A nanobody against LOR/SDH bifunctional enzyme conserved domain-containing protein

The target is the LOR/SDH bifunctional enzyme conserved domain-containing protein from Acidimicrobiia, and the binder is a nanobody. Residues are numbered sequentially along each chain.

Target sequence: MTAARAKLELEGHIIDSLLLAKVLDEILDAGADYQILDVVIGRARGDHSRALLALTHPEGAGALDALCSRLAGHGVRRIPDG

Parent sequence of the binder at the start: QVQLVESGGGLVQVGGSLRLSCVVSGSILSLFAVGWYRQAPGKRREMVADIKILGRTNYAGSVKGRFTISRDNAKKTSYLQMNNVKPEDTGVYYCRLRQLNGYWGQGTQVTVSS

Predicted starting complex, target first:
Amino acid sequence: MTAARAKLELEGHIIDSLLLAKVLDEILDAGADYQILDVVIGRARGDHSRALLALTHPEGAGALDALCSRLAGHGVRRIPDG
Amino acid sequence: QVQLVESGGGLVQVGGSLRLSCVVSGSILSLFAVGWYRQAPGKRREMVADIKILGRTNYAGSVKGRFTISRDNAKKTSYLQMNNVKPEDTGVYYCRLRQLNGYWGQGTQVTVSS
């Protein structure tokens, strides 16, 4: 099995709502790993924040796609790899 | 940039207690699951306990009921409370921040004596 990779973005009140923490723990629970590429923490506009993640799944593209579909239910957007 | 420093190791008698600390600098602890690992001479490094970002914990069977992992995100610190220690607990204890290519501390020695 060749590991598969994706880039994910989520934004909004992701810190105070614990959504980012929930998403990161869900990635680990699925047997995948993440790398934080960027985190922007908002202060002035109702604490709107944004996170950009690299996601790697050792079980390949099928497992990765299934995980990304579940995360989409939380509003996590997959960014196409160019 | 990211550094993890373990402390609190030392000599402890069988049945005794010891608390290890892992202080993180250069990053935000609340973005990572934290793992504690140990390595005895001549053996592979093994996971002892981990704590997820939202606080769920997992323990190796050999330490369940005796060790407790915790985290204090405000102090950027994870703790491993070791109770009722056994000779088999002797080794170098490492903390790790779970991420692709993860971050490791340099380790702290725990020696259990009878």

Every structure and every change in binding described here is computed; nothing has been measured.

Begin with the third binding loop, CDR3. Does L to I at position 100 sacrifice binding strength?

Result: No, predicted strength is preserved, at about the same level, and the parent sequence stays as it was. The binder's L100 forms a backbone-to-backbone hydrogen bond with the target's Y34. I100 keeps that bond, and its side chain also rests against target residues D33, Y34, Q35 and T56. The contacts don't explain why this extra packing brings no clear gain.

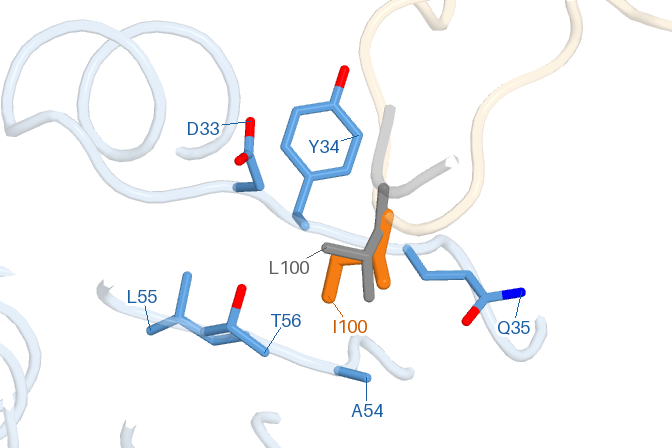
The change L100I, with the old side chain in gray, the new one in orange and target residues including Y34, Q35 and T56 in blue. Dashes in these pictures mark polar contacts in a single prediction; the text goes by what most predictions agree on, which may be fewer bonds.

Next, two changes together: L to I at position 54 in CDR2, and Q to I at position 99 in CDR3. Tell me if this pair compromises binding.

Result: Yes, binding is predicted to be badly compromised, and the parent sequence is kept. L54 lies against the target's L18, A21 and K22, while the side chain of Q99 hydrogen-bonds to the backbone of I36. With both changes, the model no longer places either residue reliably. One likely factor is that isoleucine, being nonpolar, can't replace the side-chain hydrogen bond of Q99, but the trial doesn't separate the two changes.

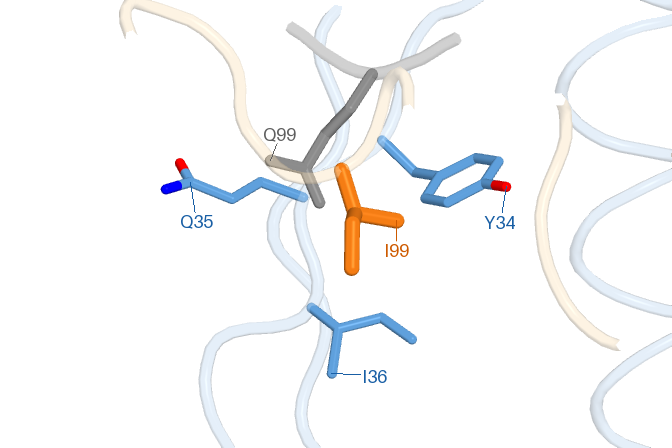
The change Q99I beside target residues Y34, Q35 and I36.

So if I introduce Q to S at position 99 along with L to I at position 100, does binding go down?

Result: No, it is predicted to go up, by a large margin, and both changes enter the parent sequence. S99 gives up the contact with the target's Q35 and the bond to the backbone of I36, and its side chain now hydrogen-bonds to the backbone of Y34. I100 keeps its backbone bond to Y34 and lies against D33, Y34, Q35, A54, L55 and T56. Since the isoleucine alone made little difference, the gain probably comes from the serine or from the pairing. A small polar side chain seems to suit this spot.

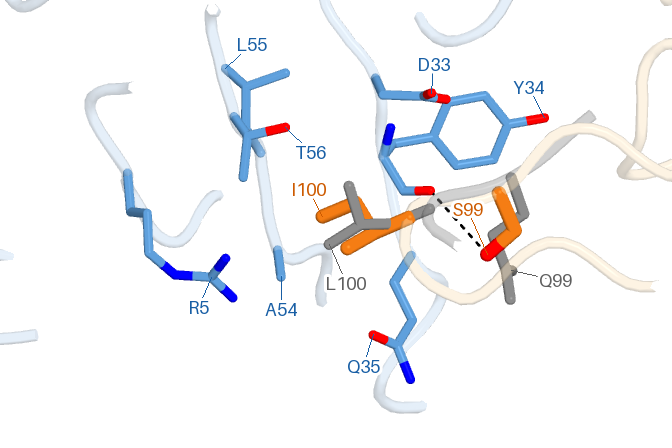
The changes Q99S and L100I near target residues Y34, Q35, A54 and L55.

Now CDR1. Is F to Y at position 32 likely to make the binder stickier toward the target?

Result: No, stickiness is predicted to be about unchanged, and the parent sequence stands. F32 makes only slight contact with the target's Y34, whereas Y32 settles against I36. Elsewhere, the binder's N101 and Y103 gain hydrogen bonds to the target's Q35, while I53 loses its packing against D25. These gains and losses may roughly cancel.

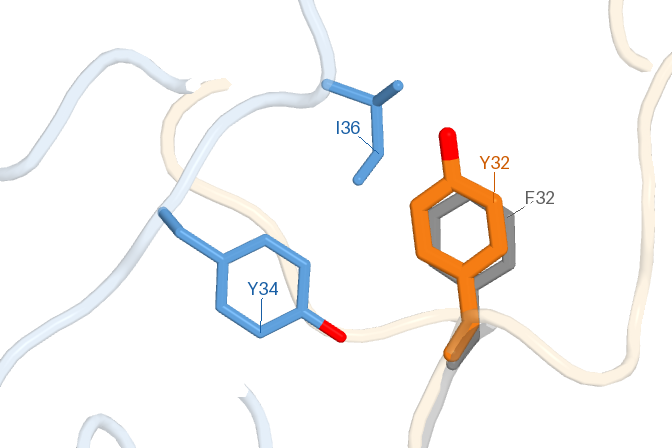
The change F32Y beside target residues Y34 and I36.

Two changes again: I to F at position 53 in CDR2, and I back to L at position 100. Does this pair sacrifice binding strength?

Result: Yes, a great deal of strength is predicted to be sacrificed, and the parent sequence doesn't move. F53 actually touches more of the target, adding L28 and Y34 to A21, L24 and D25. L100 loses A54 and L55. Meanwhile the binder's L31 lets go of L20, I36 and its backbone bond to Y34. The bulk of phenylalanine may disturb its neighbors, though the trial can't say which change does the harm.

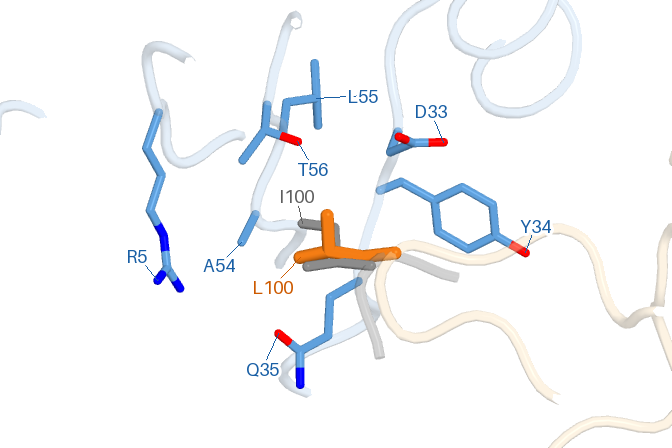
The change I100L near target residues Y34, Q35, A54 and L55.

Take L to V at position 54 and R to S at position 98 in CDR3. Tell me if they compromise binding.

Result: Yes, binding is predicted to be severely compromised, so neither change is kept. V54 holds its backbone bond to the target's D25 but loses contact with K22. R98 had formed a salt bridge with D33 and a side-chain bond to the backbone of A32; S98 keeps only contact with L28. The binder's K52 also loses its salt bridge with D29. Serine has no charge to offer D33, which is a plausible part of the loss, but the two changes came together.

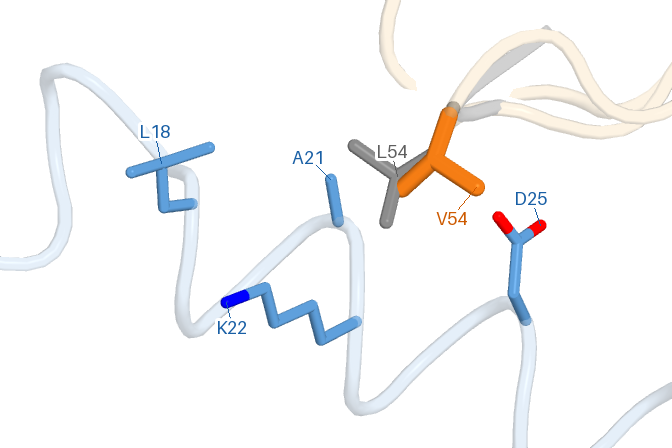
The change L54V near target residues L18, A21, K22 and D25.

So if I introduce Y in place of K at position 52, and Y in place of R at position 98, does binding go down?

Result: Yes, it is predicted to drop steeply, and the parent sequence remains. K52 pairs with the target's D29 and R98 with D33, both through salt bridges. Neither tyrosine is placed with any confidence. Tyrosine is normally uncharged, so both attractions would be lost, which probably matters here.

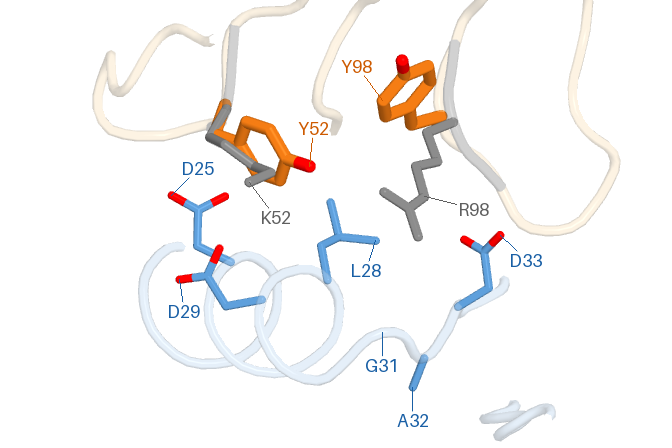
The changes K52Y and R98Y, laid onto the earlier design's pose, near target residues D25, L28, D29 and D33.

Is L to Q at position 31 in CDR1, joined by S to N at position 99, likely to make the binder stickier toward the target?

Result: No, it is predicted to be far less sticky, and the parent sequence is retained. L31 nestles against the target's L20 and I36 and makes a backbone bond to Y34, while the side chain of S99 bonds to the backbone of Y34. The model can't settle either replacement. Polar glutamine is probably a poor match for the greasy L20 and I36, but the share owed to N99 is unknown.

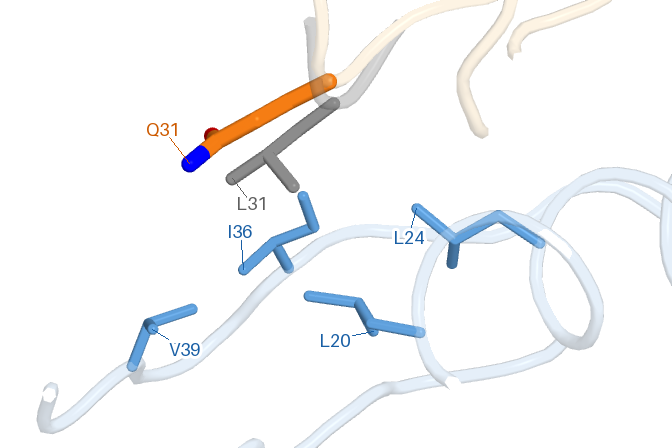
The change L31Q near target residues L20, L24, I36 and V39.

Here is a single change: I to N at position 100. Does it sacrifice binding strength?

Result: Yes, a large loss of strength is predicted, and I100 stays in the parent sequence. N100 keeps the backbone bond to the target's Y34 and contact with D33 and Q35, but loses its packing against Y34, A54, L55 and T56. The bond from S99 to the backbone of Y34 goes too. A polar side chain likely gains less than isoleucine from the nonpolar A54 and L55.

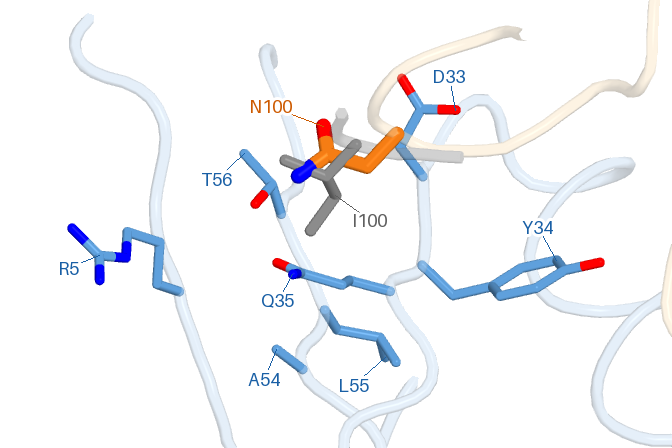
The change I100N near target residues D33, Q35, A54 and L55.

Tell me if I to L at position 53 compromises binding.

Result: It doesn't; it is predicted to strengthen it plainly, and L53 joins the parent sequence. Both side chains rest on the target's A21, L24 and D25, and both residues make a backbone bond to D25. Nearby, L54 gains contact with L18, while K52 loses its packing against D25 and L28 but keeps its salt bridge with D29. The two residues are alike in size and greasiness, and these contacts don't really explain the gain.

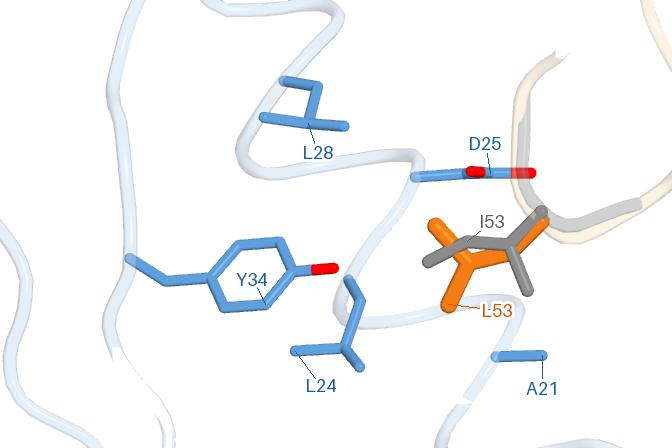
The change I53L near target residues A21, L24, D25 and L28.

So if I introduce L to R at position 31 and R to K at position 98, does binding go down?

Result: Yes, it is predicted to fall sharply, and the parent sequence is unchanged. Neither new side chain has a dependable placement. K98 keeps the positive charge that faces the target's D33, so charge alone may not be the issue there. A charged arginine beside the greasy L20 and I36 is the likelier problem, though the trial doesn't isolate it.

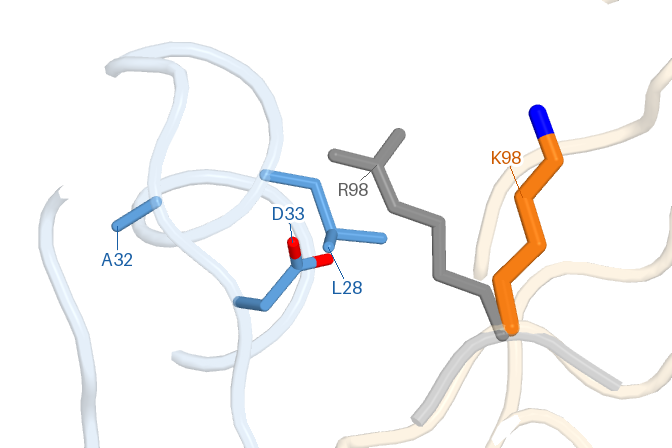
The change R98K, laid onto the earlier design's pose, near target residues L28, A32 and D33.

Is F to W at position 32, with L to R at position 53, likely to make the binder stickier toward the target?

Result: No, likely much less sticky, by prediction, and both changes are dropped. F32 only grazes the target's Y34 and I36, while L53 sits firmly on A21, L24 and D25. Neither replacement finds a trustworthy position. Arginine could attract acidic D25, but its charge probably fits poorly against A21 and L24. W32 may contribute as well.

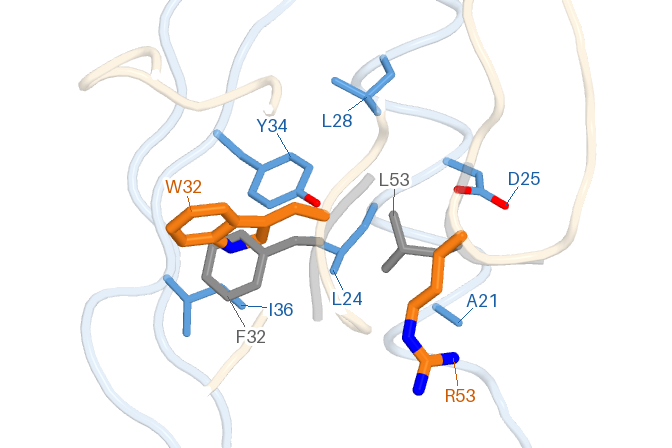
The changes L53R and F32W near target residues A21, L24, D25 and I36.

Does A to I at position 33 in CDR1 sacrifice binding strength?

Result: Yes, much of it, according to the prediction, so A33 stays. The small alanine just skims the target's L28 and Y34, and the model has no reliable placement for I33. The simplest inference is size: there may be little room here for a larger side chain.

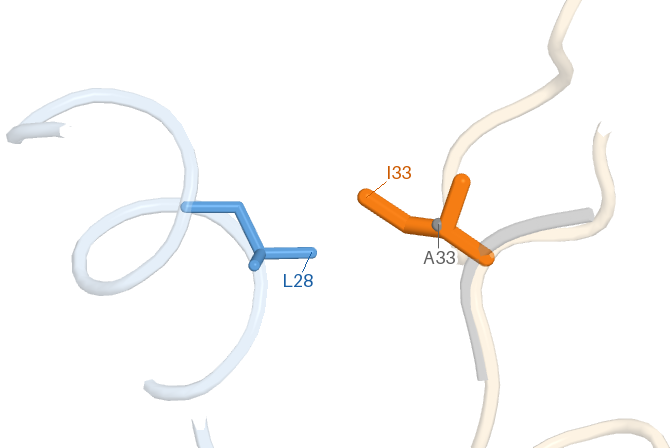
The change A33I beside target residue L28.

The same position, a more flexible side chain: tell me if A to M at position 33 compromises binding.

Result: Yes, binding is again predicted to be heavily compromised, and the parent sequence keeps its alanine. This time the new residue is placed, and M33 presses on the target's L28 and Y34. Yet L54 loses its contact with L18. Bulk at position 33 may push neighboring parts out of place, so added contact doesn't guarantee a better prediction.

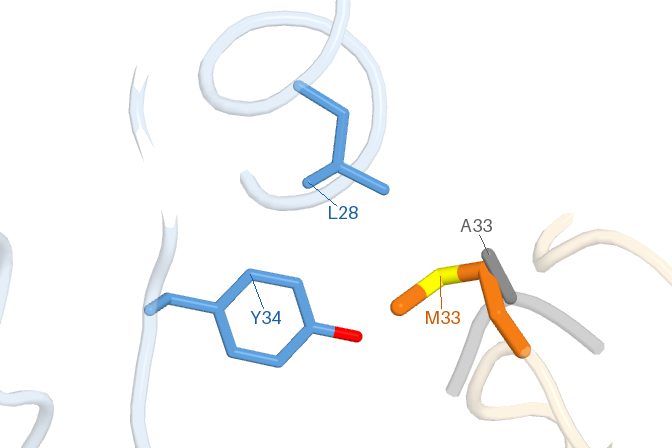
The change A33M beside target residues L28 and Y34.

So if I introduce K to R at position 52 and I to Y at position 100, does binding go down?

Result: Yes, a steep drop is predicted, and the parent sequence holds. R52 preserves the salt bridge with the target's D29 and adds contact with L28. Y100 gains hydrogen bonds to R5 and Q35 and keeps the backbone bond to Y34, but loses A54 and L55. The larger, more polar tyrosine may suit that nonpolar patch less well, though the two changes aren't separated.

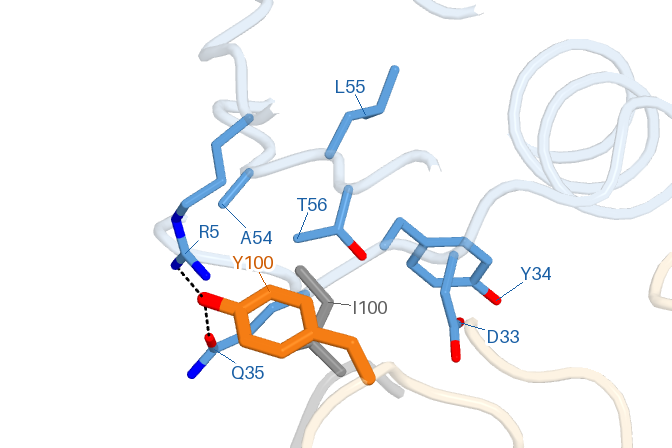
The change I100Y near target residues R5, Q35, A54 and L55.

F to Y at position 32 returns, now with L53 in place. Is it likely to make the binder stickier toward the target?

Result: No, likely unchanged, with predicted binding about the same, and F32 remains. Y32 lies against the target's Y34 and I36 and forms hydrogen bonds to Q35 and to the backbone of I36. N101 gains contacts with Q35, but S99 exchanges its bond to the backbone of Y34 for one to Q35. The new polar contacts may be offset by that loss.

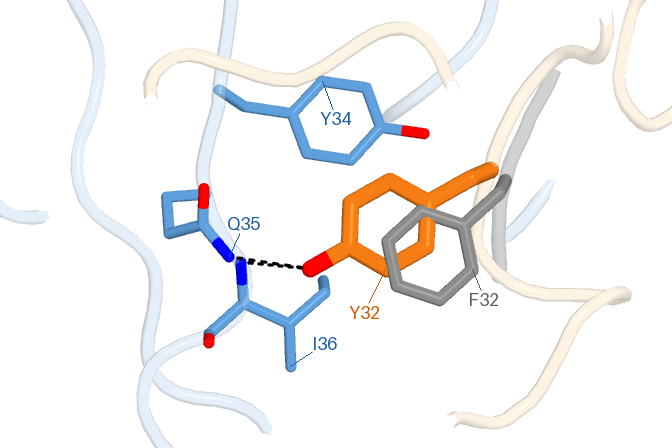
The change F32Y beside target residues Y34, Q35 and I36.

The best design overall is therefore the parent sequence carrying L53, S99 and I100. It is predicted to bind far better than the start, with moderate confidence in its modelled interface.

Final sequence: QVQLVESGGGLVQVGGSLRLSCVVSGSILSLFAVGWYRQAPGKRREMVADIKLLGRTNYAGSVKGRFTISRDNAKKTSYLQMNNVKPEDTGVYYCRLRSINGYWGQGTQVTVSS

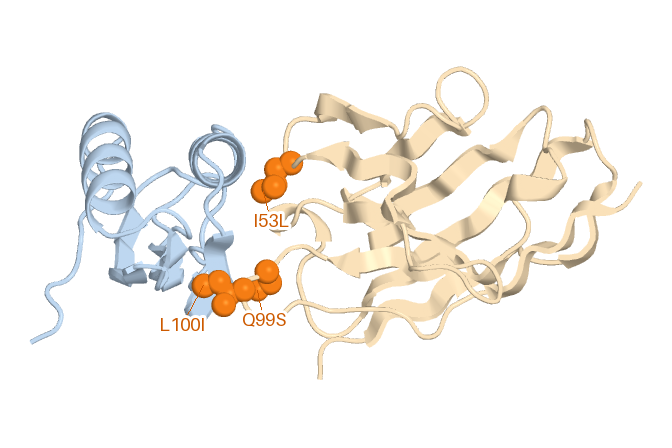
The whole final complex, with the target in pale blue, the binder in pale orange and the side chains that differ from the start as orange spheres.

What does this target want from a binder? The predictions favor a greasy, well-fitted surface framed by positive charge. At position 100, isoleucine suits the patch around A54 and L55; asparagine alone is predicted to cost a great deal, and leucine did as well as isoleucine only in the starting sequence. At 53, leucine is preferred to isoleucine, while phenylalanine and arginine appeared only in losing pairs. At 99, a small polar serine seems best, though its benefit was seen only alongside I100.

At 33, keep alanine, since both larger side chains fared badly on their own. At 32, phenylalanine and tyrosine are about equal; tryptophan is unresolved. Leucines at 31 and 54 and positive charges at 52 and 98, facing D29 and D33, look worth keeping, but every change there was tested in a pair, so that advice is tentative. Above all, avoid bulk at 33 and polar side chains against the greasy patches, and don't assume that more contacts mean stronger predicted binding.